Mutations on a nanobody against a JAB domain-containing protein: worked problems

Target, a JAB domain-containing protein from Bradymonadales (possibly one domain of it): MSASSKTIDARWTPALLNELTRWVSRAYPEEGCGLILQGEGDAWRFHGCENVADKYHRLDPEQYPRTARDFYMIDPMEFVRADERGEALAVIVHSHPDVGDYFSAEDIAAATFPRDSDDEPLEPIYPDTDYLVVSVRKGKADGATLFRFDEERGEFASVKRFTEQELTGSAAPVA
Binder, the starting nanobody: DVQLQASGGGSVQAGGSLRLSCVASQNILVFLGVGWYRQVPGSQRERVALIKKDKPTYAGSVEGRFTISRDNAKNSIYLQMNNLKPEDSAVYYCRAGAQGHYWGQGTQVTVSS

Every structure, contact and outcome here is computed by a model; nothing is measured, and whether any of these designs really binds is unknown. Binder residues are numbered sequentially along the chain, not by an antibody scheme.

The site on the target mixes greasy and polar ground. Y56, M73, I74 and P76 offer apolar and aromatic surface, with F79 and V80 nearby. F113, P114, I125 and Y126 form more of the same, while K55, D83, D116 and E123 add charge. In the starting model, the binder's CDR3 residue Y102 lies against Y56, M73 and P76, Q99 hydrogen-bonds to Y72, and CDR2 residue K52 forms a salt bridge with E123. In each problem a mutant is compared with the parent, the best design so far.

Problem 1. The parent is the starting design. The mutation is Q99->W in CDR3, which trades an amide for a large aromatic ring. How does the mutant compare?

Solution. It comes out behind in the prediction, and the parent stays. Q99 packs on the target's Y72 and I74 and hydrogen-bonds both to the Y72 side chain and to backbone at Y72 and I74. W99 keeps the packing and adds F79 and I92, but all those hydrogen bonds go. A likely reason is that extra apolar contact does not repay the lost polar ones.

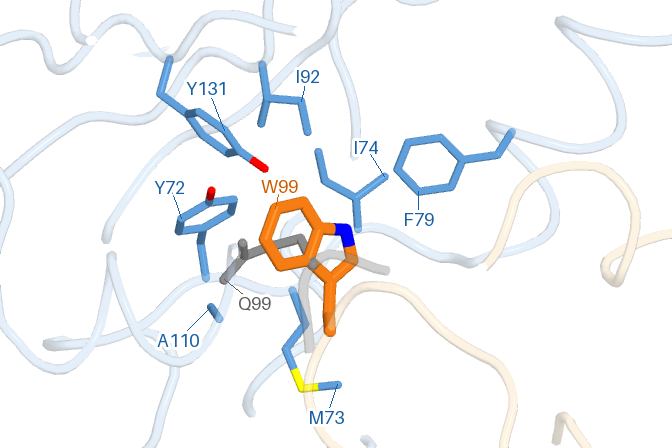
Q99->W, with the old side chain in gray, the new one in orange, and target residues including Y72, I74, F79 and I92 in blue. Dashes in these pictures mark polar contacts in a single prediction; a bond that most other predictions lack is treated as absent in the text.

Problem 2. The mutation is L32->S in CDR1, from a greasy side chain to a small polar one. What changes?

Solution. Very little: the mutant is level with the parent by the score, and the parent stays. L32 packs on the target's P76, whereas S32 only grazes F113, I125 and Y126. Elsewhere, the binder's I28 and F31 lose their packing on V80, and F31 loses a backbone hydrogen bond to Y126. The contacts alone would suggest a loss, so they do not explain the tie.

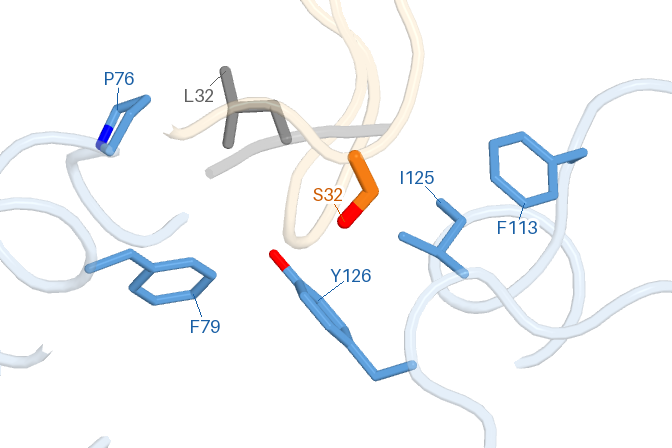
L32->S beside target residues P76, F79, F113, I125 and Y126.

Problem 3. The mutant carries V30->I/G97->H. The first mutation lengthens an apolar side chain in CDR1; the second gives a bare CDR3 position an imidazole ring. Is the pair an improvement?

Solution. Predicted affinity rises by a large margin, and both mutations enter the parent. Residue 30 has no lasting contact before or after. G97 only brushes the target's I125 and Y126, while H97 packs on F113 and P114. Q99 also gains packing on F79 and I92 and a hydrogen bond to Y131, although backbone hydrogen bonds from V2 and F31 disappear. The new ring contact probably helps, but this mutant cannot divide the credit between its two mutations.

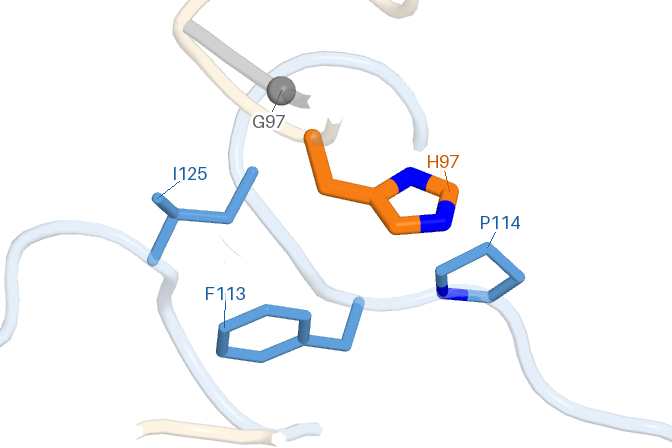
G97->H beside target residues F113, P114 and I125.

Problem 4. The mutation is Y102->T in CDR3, from a large aromatic side chain to a small one. How does it fare?

Solution. It is inferior by the computed score, so Y102 remains in the parent. Y102 packs on the target's Y56, M73 and P76, and its side chain hydrogen-bonds to the backbone of I74. T102 keeps only Y56. Q99 meanwhile loses its contacts with I92 and Y131. Threonine is probably too small to cover this apolar patch.

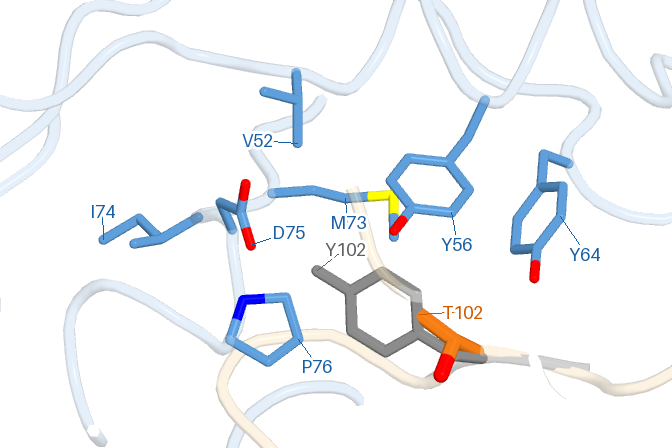
Y102->T beside target residues including Y56, M73, I74 and P76.

Problem 5. The mutant carries G33->L/Y102->R. It adds a bulky side chain in CDR1 and puts a positive charge in place of the CDR3 aromatic. What does the model say?

Solution. The modelled interface deteriorates badly, and the parent stays. In the parent, G33 only skims the target's F113, while Y102 covers Y56, M73 and P76. For the mutant the model finds no placement it can trust, so there are no new contacts to read. Charge on an apolar patch and bulk at a glycine are both plausible faults, and the two cannot be separated here.

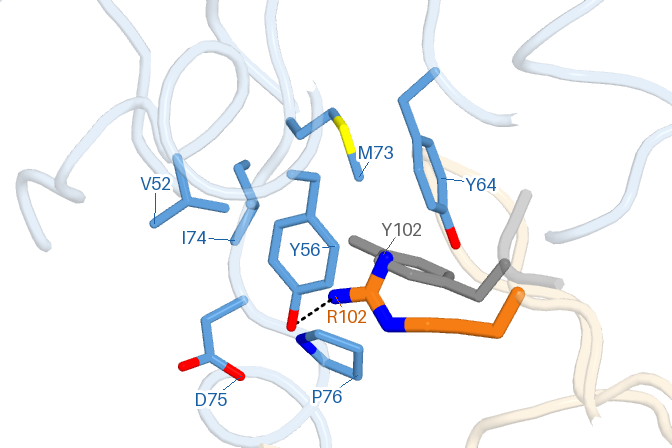
Y102->R beside target residues including Y56, Y64, M73, I74 and P76.

Problem 6. The mutant carries F31->I/A98->G, which trims an aromatic in CDR1 and a methyl group in CDR3. Does the trimming matter?

Solution. Hardly: the prediction puts mutant and parent side by side, and the parent stays. F31 has no lasting contact in this parent, while I31 packs on the target's P76, F79 and V80. Residue 98 touches A110, I125 and Y126 only lightly in either form. Against the gains at I31, Q99 loses its hydrogen bond to Y131 and R45 its packing on Q63. Gains and losses may simply offset each other.

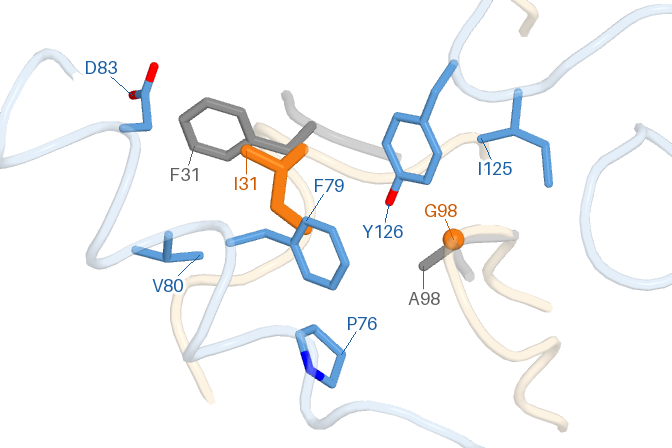
F31->I/A98->G beside target residues including P76, F79, V80, I125 and Y126.

Problem 7. The mutant carries R95->L/Y102->K, both in CDR3. One mutation removes a positive charge and the other introduces one. Where does this lead?

Solution. The mutant falls far behind in the prediction, and the parent stays. Residue 95 has no lasting contact before or after. K102 loses everything Y102 has on Y56, M73, I74 and P76 and merely grazes Q63 and Y64. The whole binder shifts, and R47 loses its salt bridge with D116. A flexible charged chain is a poor match for the apolar patch, though R95->L may contribute.

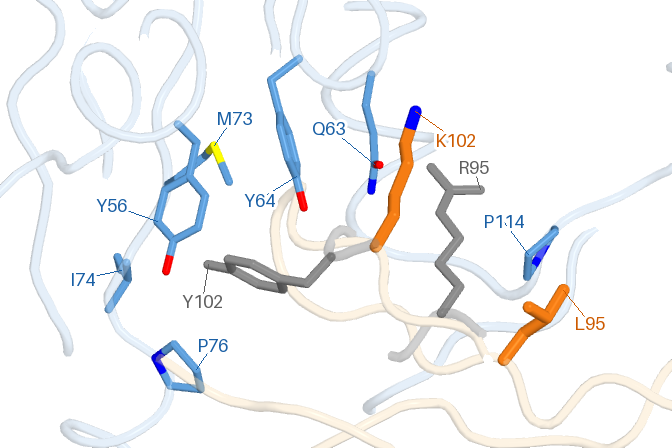
R95->L/Y102->K beside target residues including Y56, Q63, Y64, M73 and P76.

Problem 8. The mutation is L32->P in CDR1, from a flexible apolar side chain to a compact, rigid one. What is the effect?

Solution. The modelled interface improves, and P32 joins the parent. L32 has no lasting contact in this parent, whereas P32 packs on the target's F113, I125 and Y126. K53 also gains packing on F113. A compact apolar residue seems to suit this apolar corner.

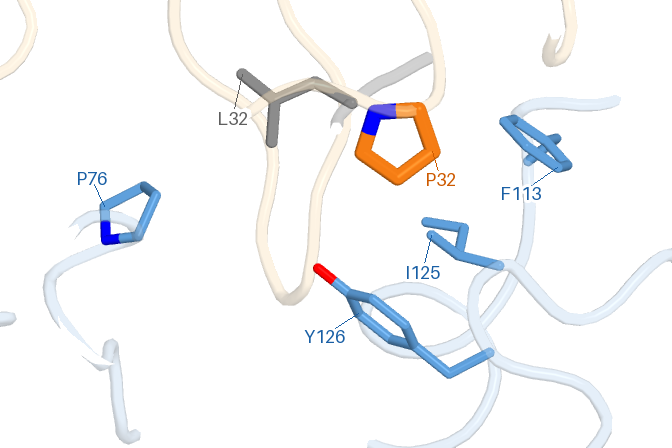
L32->P beside target residues P76, F113, I125 and Y126.

Problem 9. The mutant carries P32->L/H101->K, returning the CDR1 position to leucine and replacing a CDR3 imidazole with a long charged chain. How does it compare?

Solution. It is much inferior by the score, and the parent stays. L32 only grazes Y126, so the packing on F113 and I125 is gone. The side chain of H101 hydrogen-bonds to the backbone of the target's A109 and T112; K101 loses both bonds and just skims Y64 and M73. Both losses are plausible causes, and the mutant does not separate them.

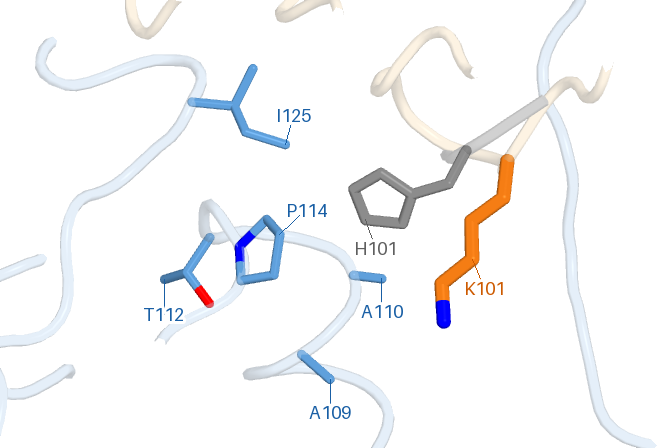
H101->K beside target residues A109, A110, T112, P114 and I125.

Problem 10. The mutant carries K52->P/Y102->H. A CDR2 charge is removed, and a smaller, more polar ring replaces tyrosine in CDR3. Is the exchange tolerated?

Solution. Not well: predicted affinity falls, and the parent stays. P52 still packs on the target's F113 but cannot keep K52's salt bridge with E123. H102 gains a hydrogen bond to Y56 and holds its packing on Y56 and P76, yet loses M73 and the bond to the backbone of I74. Lost charge pairing and a smaller ring may both count.

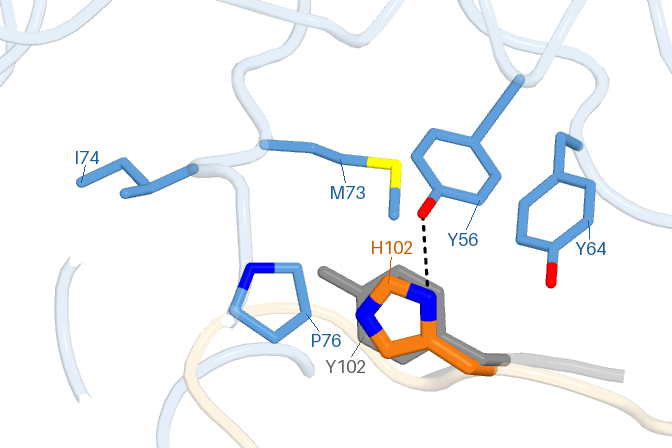
Y102->H beside target residues Y56, Y64, M73, I74 and P76.

Problem 11. The mutation is F31->P in CDR1, which removes an aromatic ring. What follows?

Solution. The mutant is on a par with the parent in the prediction, and the parent stays. F31 packs on the target's P76, and P31 has no lasting contact. I30 also loses V80, and K53 loses F113. The contacts do not explain why these losses cost nothing; perhaps they carry little weight.

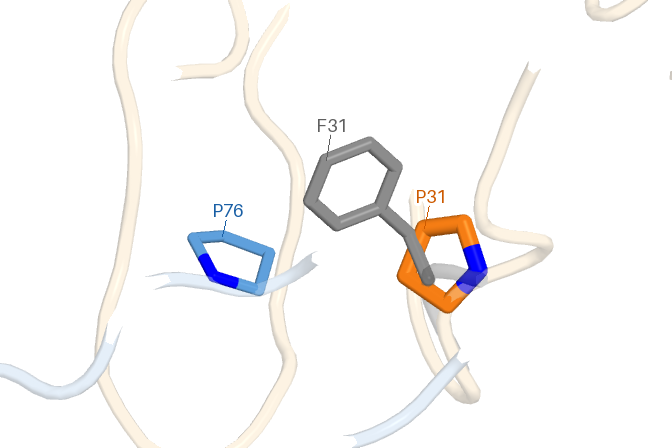
F31->P beside target residue P76.

Problem 12. The mutation is H97->G in CDR3, which strips the imidazole away again. Does the parent need it?

Solution. By the model, yes: the mutant comes out far behind, and H97 stays. H97 packs on the target's P114, and G97 has no lasting contact. P32 loses F113 and R47 loses its salt bridge with D116, while F31 picks up F79 and V80. As the only mutation here, it shows that the parent's predicted binding depends on H97, probably because glycine has no side chain to fill the space.

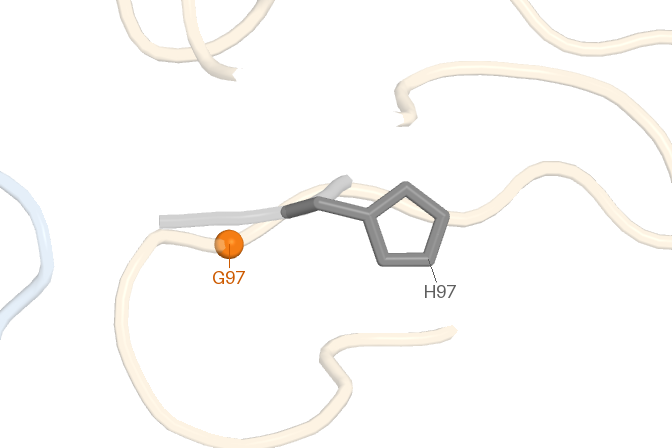
H97->G, with the old binder laid onto the new pose and no target residue close enough to be drawn.

Problem 13. The mutant carries G33->F/Y102->D, placing an aromatic ring in CDR1 and a negative charge in CDR3. What is predicted?

Solution. A steep fall in affinity, so the parent stays. Again the model reaches no dependable placement, and the mutant's contacts cannot be read. What is given up is Y102's hold on the target's Y56, M73, I74 and P76. A charge suits that patch poorly, but bulk at position 33 may be just as much to blame.

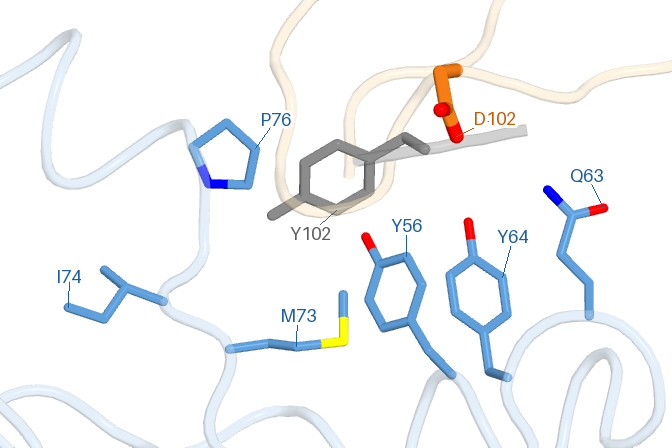
Y102->D beside target residues including Y56, Q63, Y64, M73 and P76.

Problem 14. The mutant carries V34->Y/Y102->W. Both mutations enlarge a side chain, one in CDR1 and one in CDR3. Which design leads?

Solution. The mutant is superior by the score, and both mutations enter the parent. Residue 34 has no lasting contact in either form. W102 packs on the target's Y56, M73, I74 and P76, giving up tyrosine's hydrogen bond to the I74 backbone. R47 and L50 gain packing on P114, although D1 now sits near D75, a like charge. The broader aromatic surface is a likely reason, but V34->Y is not tested alone.

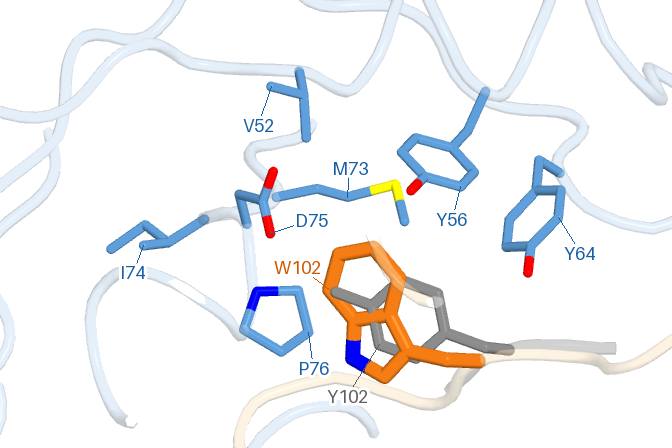
Y102->W beside target residues including Y56, M73, I74, D75 and P76.

Problem 15. The mutant carries P32->W/K52->Y, with a large aromatic in CDR1 and an uncharged ring in CDR2. Does more aromatic surface help here?

Solution. No: the mutant is far inferior in the prediction, and the parent stays. W32 packs on the target's I125, Y126 and P127 but loses F113. Y52 keeps F113 without K52's salt bridge to E123. R47 and L50 also lose their packing on P114. Excess bulk at 32 and lost charge at 52 are both plausible reasons, and they remain entangled.

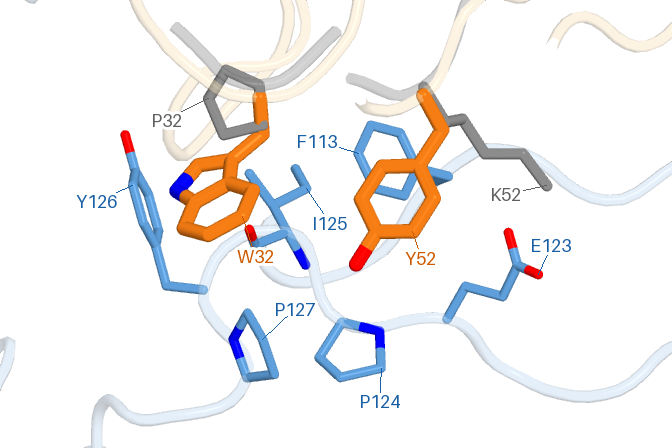
P32->W/K52->Y beside target residues including F113, E123, I125, Y126 and P127.

The best design overall is therefore the parent left by Problem 14, carrying V30->I, L32->P, V34->Y, G97->H and Y102->W. It is predicted to be far better than the start.

Best design: DVQLQASGGGSVQAGGSLRLSCVASQNILIFPGYGWYRQVPGSQRERVALIKKDKPTYAGSVEGRFTISRDNAKNSIYLQMNNLKPEDSAVYYCRAHAQGHWWGQGTQVTVSS

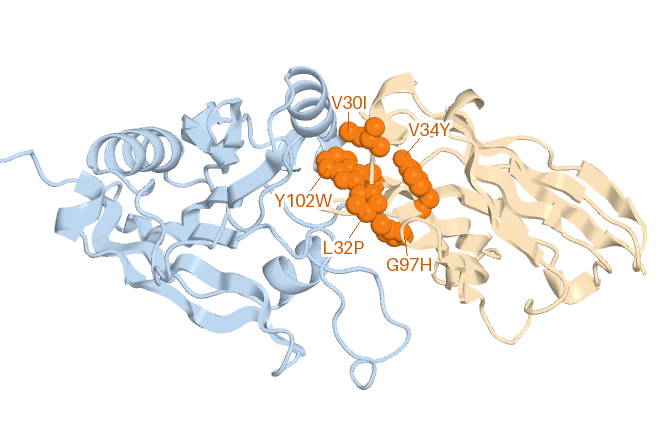
The whole final complex, with the target in pale blue, the binder in pale orange, and the side chains that differ from the start as orange spheres.

What does this target want from a binder? The predictions favor a large, mostly apolar aromatic at position 102, against Y56, M73, I74 and P76. Tryptophan does best there, in company with V34->Y; threonine alone is worse, and histidine, lysine, arginine and aspartate all appear in losing pairs. Position 97 wants histidine against F113 and P114, the clearest single dependence seen. Position 32 favors compact proline beside F113, I125 and Y126; serine in place of the original leucine changes nothing, and leucine or tryptophan in place of proline appears only in losing pairs.

Polar contacts matter too. Glutamine at 99 is favored over tryptophan for its hydrogen bonds. Histidine at 101, bonded to the backbone of A109 and T112, and lysine at 52, paired with E123, look worth keeping, though each was changed only alongside another residue. Position 31 is forgiving. The predictions advise against charge at 102 and, more tentatively, against bulk at glycine 33, since those two changes always came together.